Tuning a minibinder against a bacterial MaoC-like protein

The target was a bacterial MaoC-like domain-containing protein: MKEREYLEDYSIGETLVSPARTITETDFVNFAMITGDWHPVHINAEYAKSSPFGERIAHGMLTLTLGSALCMWMGPNTYAPKSFIGFVAMDGIRINIPTKIGDTIRWEGSVANVELKSKGRGIITYNCAIKNQRDETCLVYVHKMLVGARPDESTAN

The starting design was a 72-residue minibinder: HKKIDVYILYKASGLVRLIAFIVAHHLFSALGGDNGDDDDGVELSFHFIFDDDEFDKAAKDADDDVSLFFAE

Predicted structure:
């Protein structure tokens, strides 16, 4: 991936794919610990056999946190440019298919919009999906980030 | 179709952001969000607001859906 500096270095329709990682039982336990959510569908293998899922499922927010972080595995200044300022929103987070222990997930995204705002800044909007080893879409969301725009040479004092 | 909107003032501390995430998770899970798509799916949105006046306006204009507001 080539490093980017500014808003204008991104094109609508551009697609990105992260490296994958496997989700483990340790991940499930760690998420239950940090959140305090020990519901048996996530942590009790015998209980989960009788559930509609047949086995333990991840907390939906586990898939979000570990999946979305994979976009940072593509190298410096790729997903977000060097001029990155901050996260504006993660909108419409929705689970389509639960993640299970042993699933291998990856992040996929496309640039939905590139919009210059004011004061030399703009918004990059990504459509994002977390996919598994069967190419199923587990989770979707929209990410908006505030970034710097390329300086105008004529605005130098 | 259930929607949860979480508004976080950008200058909020890391501790406040963690609390916001944990509270949002429990609400998302309680409404059935972990189960995957069905007719009554749950959507969650996080909004980071940089301007205090904009934050206060969002709190005043919140609709009938669930909205959570986290500031310093």
């Amino acid at each position: 991936m080539k490093e980017r500096e500014y808003l204008e270095d991104y094109s609508i329709g551009e697609t990105l794919v992260s490296p994958a990682r496997t989700i483990t039982e340790t991940d499930f336990v760690n998420f239950a610990m940090i959140t305090g959510d020990w519901h048996p569908v996530h942590i009790n293998a015998e209980y989960a056999k009788s559930s509609p899922f047949g086995e333990r499922i991840a907390h939906g927010m586990l898939t979000l946190t570990l999946g979305s972080a994979l976009c940072m595995w593509m190298g410096p200044n790729t997903y977000a440019p060097k001029s990155f300022i901050g996260f504006v929103a993660m909108d419409g987070i929705r689970i389509n298919i639960p993640t299970k222990i042993g699933d291998t997930i990856r992040w996929e995204g496309s640039v939905a919009n590139v919009e210059l705002k004011s004061k030399g800044r703009g918004i990059i909007t990504y459509n994002c999906a977390i996919k598994n080893q069967r190419d199923e879409t587990c989770l979707v969301y929209v990410h908006k980030m505030l970034v710097g725009a390329r300086p105008d040479e004529s605005t130098a004092n | 179709h259930k929607k949860i909107d979480v508004y976080i003032l950008y200058k909020a501390s890391g501790l406040v952001r963690l609390i916001a995430f944990i509270v949002a998770h429990h609400l998302f899970s309680a409404l059935g969000g972990d189960n995957g798509d069905d007719d009554d799916g749950v959507e969650l949105s996080f909004h980071f607001i940089f301007d205090d006046d904009e934050f206060d306006k969002a709190a005043k204009d919140a609709d009938d859906d669930v909205s959570l507001f986290f500031a310093e």

All structures and outcomes here were predicted by computer, not measured in the lab.

The site had a helical patch, with target F31, T35 and M61 beside the loop residues D37 and H59, and a strand edge running from target G86 to I95. The binder's first helix laid F21, H25 and F28 on the patch, while its second strand paired with the edge through the backbones of L44, F46 and F48. Each design was made from the template, meaning the best design so far.

The first design carried two loop replacements, N35S and G41P. Binder N35 had rested on target F53, and G41 had grazed target R94. It outperformed the start in silico and became the template. S35 kept the F53 contact, and P41 settled against R94. Proline may have stiffened the loop while adding contact surface, though neither replacement was tested alone.

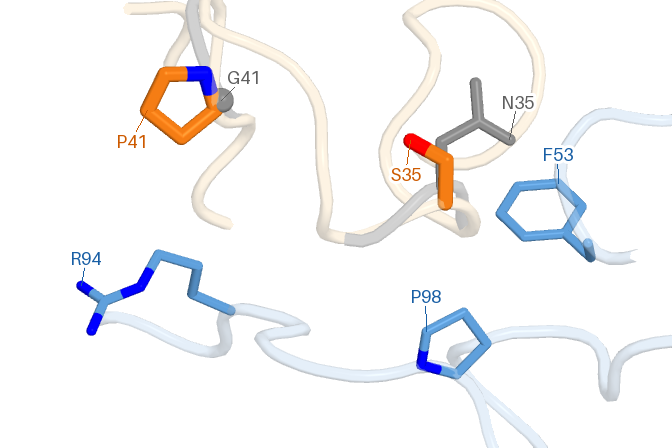
N35S and G41P near target F53, R94 and P98, with old side chains in gray, new ones in orange and target residues in blue. Each close-up shows one of several predicted models, with close polar atoms joined by dashes; the text follows the consensus of the predictions, so the two can differ.

Next came Y10Q, F21T and D34W. Binder Y10 had hydrogen-bonded to the backbone of target I85, and F21 had covered target F31, M61 and T65. Binder D34 had lain against target H42 and H59 and bonded to the G60 backbone, close to the like charge of target D37. The design underperformed badly in silico, with no reliable binding pose. Losing an aromatic ring and crowding a polar spot may have outweighed any relief from charge repulsion.

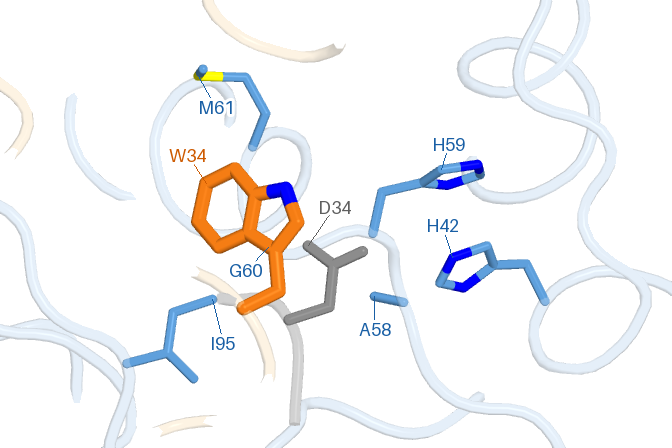
D34W among target H42, H59, G60 and M61.

Another design combined H25Q, G33M and P41Q. Binder H25 had nestled among target F31, T35, H59 and M61 and hydrogen-bonded to target D37, while G33 had brushed target I95 and P41 had met target R94. In silico it underperformed the template by a wide margin and could not be placed with confidence. Glutamine can form hydrogen bonds but lacks histidine's flat ring, one possible cause among the three changes.

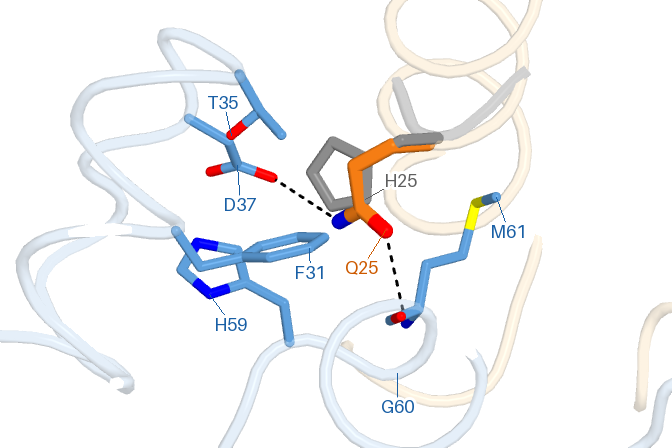
H25Q beside target F31, T35, D37, H59 and M61.

D37E and L44P followed. The binder's own D37 had no lasting contact, whereas L44 had leaned on target M61 and I93 and paired with the backbones of G92 and I93. This design underperformed severely in silico, and no dependable pose emerged. Proline has no backbone NH to donate, so it probably disrupted the strand pairing.

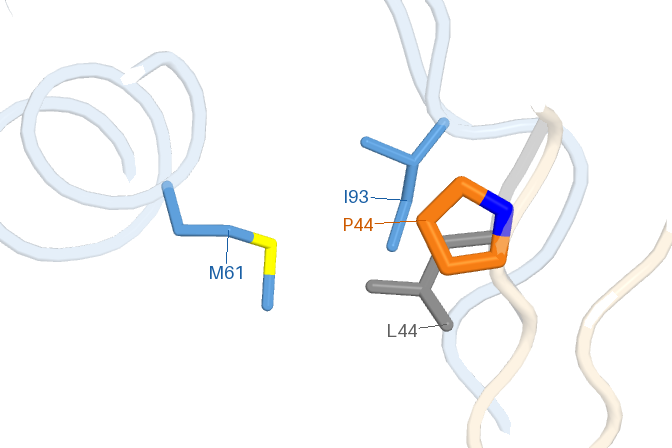
L44P next to target M61 and I93.

F28W and E43M changed a binder ring that had sat on target M61 and I95, and a glutamate that had lain along target G92 and R94. The pair underperformed in silico. M43 kept the same neighbors, W28 additionally reached target G60 and I93, and binder F46 gained target M61. However, binder F21, H25 and D34 lost touch with target T65, F31 and H59, respectively. The larger ring may have nudged the helix out of its seat.

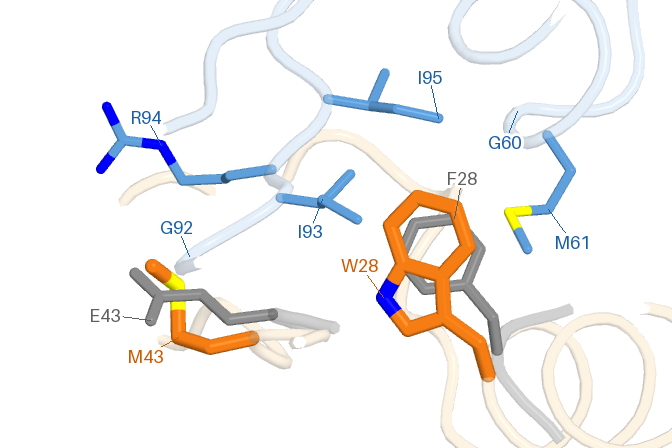
F28W and E43M with target M61, G92, I93, R94 and I95.

D34Q and L44W replaced the binder aspartate beside target H42, H59 and G60 and the leucine on target M61 and I93. The result underperformed heavily in silico and gave no trustworthy pose. Tryptophan may have been too bulky for the leucine's space, although losing D34 could also have mattered.

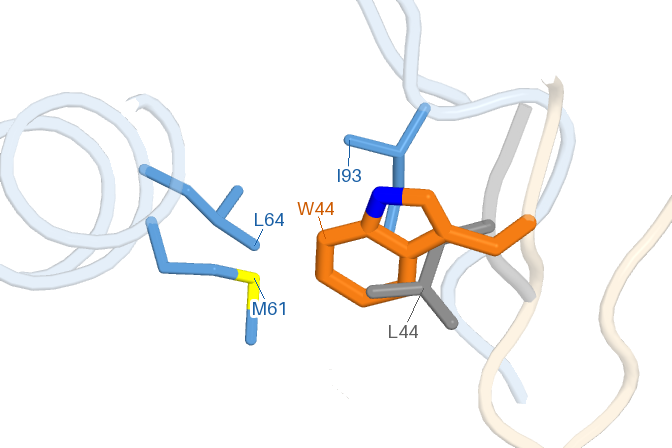
L44W by target M61, L64 and I93.

G14P and R17K in the binder's first helix came with A59K in its second. None of the old residues had held a steady target contact. The design outperformed the template in silico, and all three replacements were carried forward. The new residues also stayed off the target, so contacts did not explain the gain.

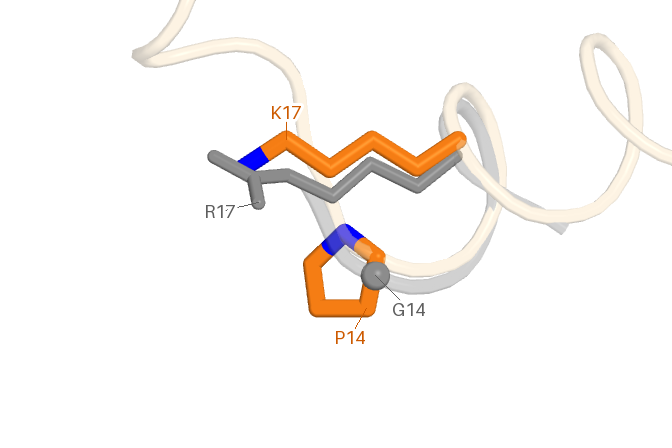
G14P and R17K, with no target residue near enough to draw.

Then came Y10E, V23R and D40N. By now binder Y10 only skimmed target I85, G86 and F87, and the other two had no regular partner. Outperforming the template in silico, this design took its place. None of the new residues engaged the target steadily. Polar side chains may have suited exposed positions better than tyrosine and valine, but the contacts offered no explanation.

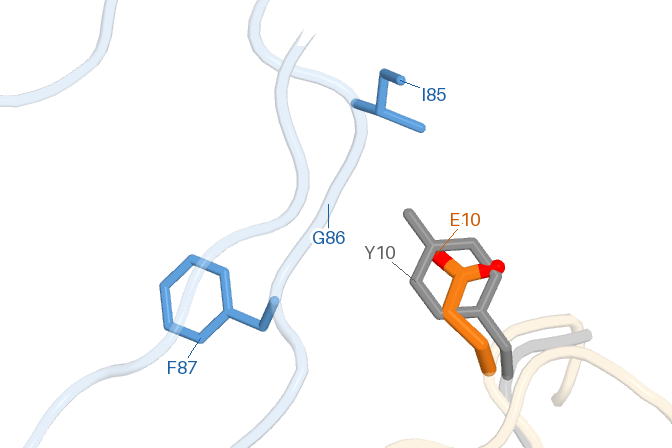
Y10E near target I85, G86 and F87.

H25N and G36D altered the binder histidine in the helical patch and a glycine that had lightly touched target I95 and N96. In silico, the design underperformed. D36 met target N96, and N25 kept the hydrogen bond to target D37 but packed only against T35 and M61, giving up F31 and H59. As with glutamine earlier, an amide seemed a poor substitute for the ring.

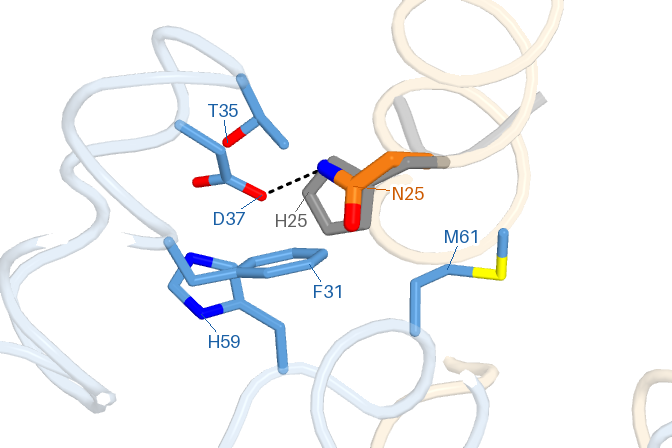
H25N with target F31, T35, D37, H59 and M61.

A12S, L27V and D61E involved binder residues with no persistent target contact. The design roughly matched the template in silico and was not kept. These modest replacements formed no steady contacts either.

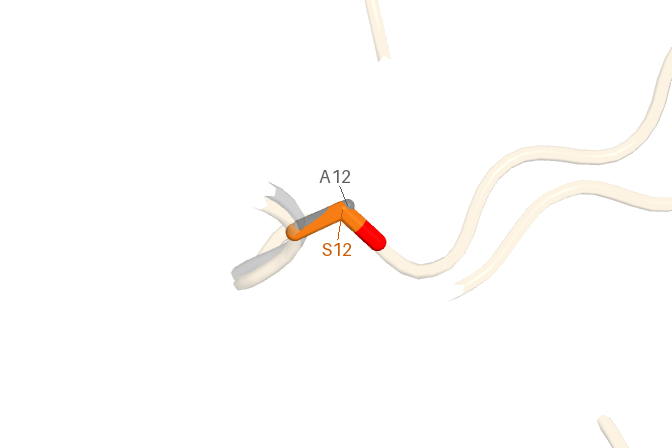
A12S, with no target residue within drawing range.

A12S appeared again with E54A, at another binder position off the interface. The outcome in silico was about level, so the template stayed. Neither new residue engaged the target, and both positions appeared tolerant.

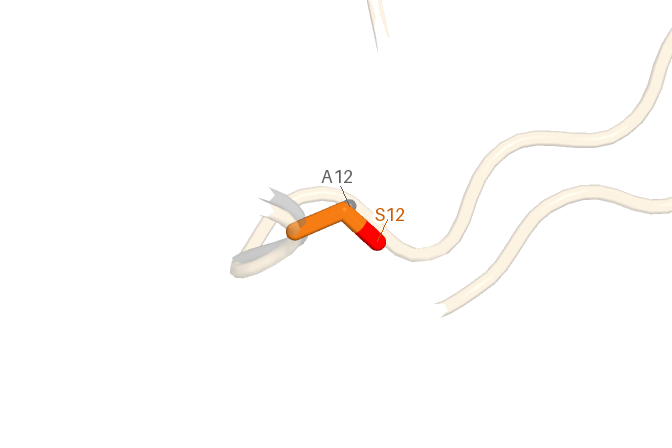
A12S, again without a target residue close enough to show.

R23V and K59A restored two starting residues, alongside D37N in the binder's loop. None of the three had been in steady contact with the target. This combination underperformed in silico. No new contacts accounted for it, but the result fit a benefit from R23 or K59, perhaps through overall charge or helix stability. D37N could equally have contributed.

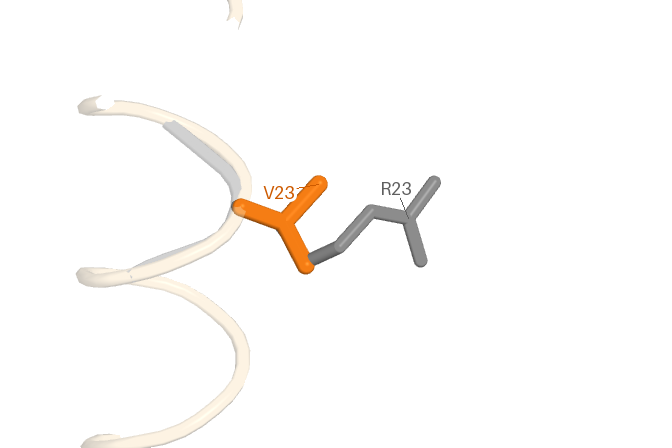
R23V, with no target residue close by to draw.

F28S, F48V and F50M exchanged three binder phenylalanines. F28 had touched target M61 and I95, F48 target F87 and V88, and F50 target L146. The design underperformed the template in silico. S28 and M50 lost their hold on the target, while V48 retained F87 and the backbone bond to V88. Reduced hydrophobic coverage was the likely cost.

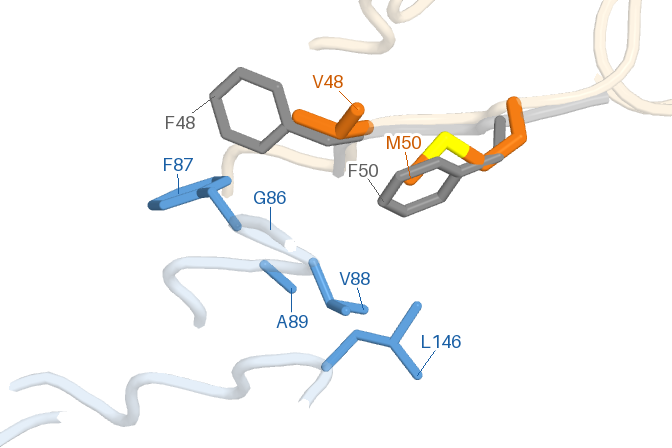
F48V and F50M beside target F87, V88 and L146.

F28Y, E43D and F46V came next. Binder F28 had rested on target M61 and I95, and E43 on target G92 and R94. F46 had contacted target M90 and I93, with a backbone bond to M90. Together the replacements underperformed in silico. Y28 added a hydrogen bond to the I95 backbone and D43 formed a salt bridge with R94, but V46 kept only its backbone bond. The new polar contacts apparently did not make up for lost packing.

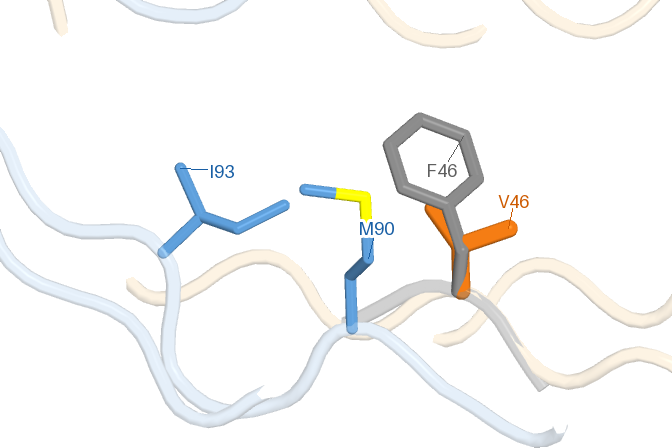
F46V next to target M90 and I93.

I22L, E43Y and L44H were tried together. Binder I22 had just reached target I34 and T35, E43 had lain on target G92 and R94, and L44 on target M61 and I93. The design underperformed greatly in silico. L22 met T35, Y43 kept its neighbors, and binder S45 gained a hydrogen bond to target D91. H44 still touched M61 and I93 but lost the backbone bond to G92. A polar ring probably fit this greasy spot poorly.

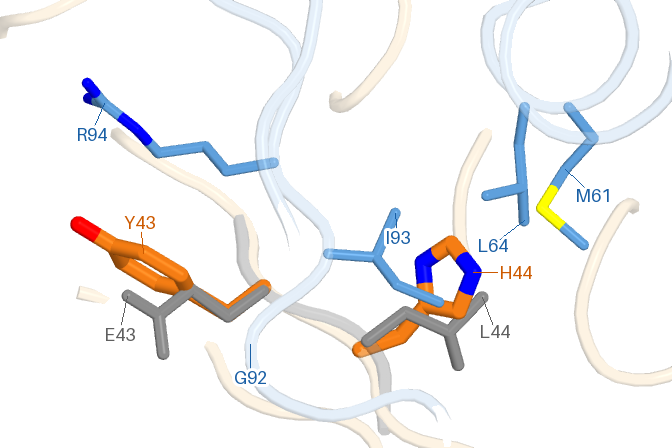
L44H and E43Y with target M61, L64, G92, I93 and R94.

F28L, G36I and L44I changed the two binder residues sharing target M61, plus the glycine near target I95 and N96. In silico this design underperformed. I44 preserved the leucine's contacts and I36 spread along target I95 through P98, but L28 lost I95. Binder D34 and S35 also let go of target H42 and F53, suggesting that the bulkier residue at 36 had shifted the loop.

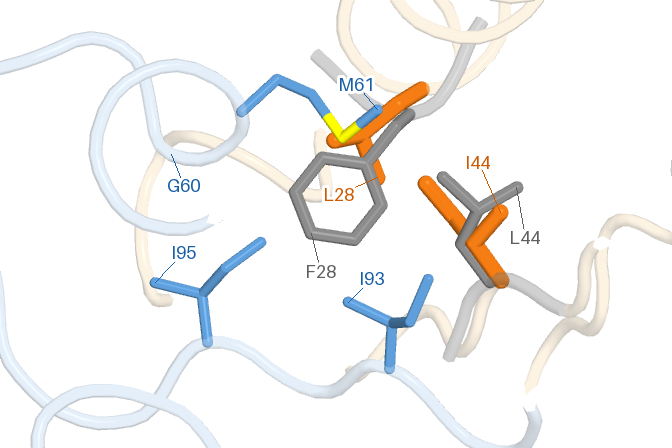
L44I and F28L near target G60, M61, I93 and I95.

The best design carried Y10E, G14P, R17K, V23R, N35S, D40N, G41P and A59K. It far outperformed the start in silico and had a confidently predicted interface. Its sequence was: HKKIDVYILEKASPLVKLIAFIRAHHLFSALGGDSGDDDNPVELSFHFIFDDDEFDKAKKDADDDVSLFFAE

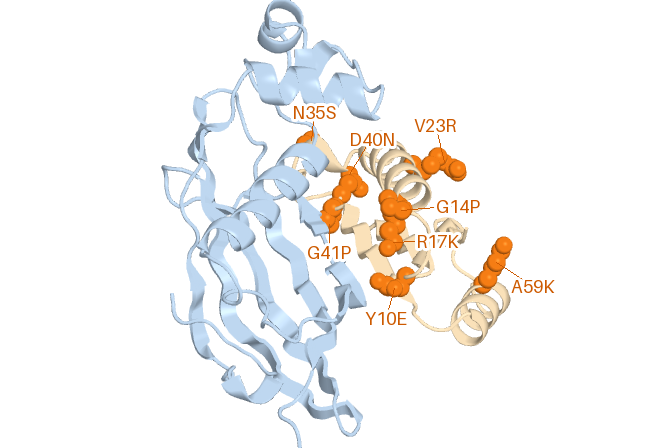
The final complex, with the target in pale blue, the binder in pale orange and side chains differing from the start as orange spheres.

The predictions favored keeping the original interface core. On the binder's helix, that meant F21 on target F31, M61 and T65, a histidine at 25 that both packed and bonded to target D37, and F28 across target M61 and I95. On its strand, it meant intact backbone pairing, leucine at 44 against target M61 and I93, and phenylalanines at 46, 48 and 50 over target M90, F87 and L146. The favored binder loop kept D34 by target G60, with serine at 35 and proline at 41.

Because replacements came in groups, these preferences remained inferences. The predictions disfavored designs with proline, tryptophan or histidine at binder position 44, amides at 25, or smaller side chains in place of the interface rings, even when new contacts appeared elsewhere. The gains came from changes at the rim and away from the target, several of which put charged side chains on the binder's surface.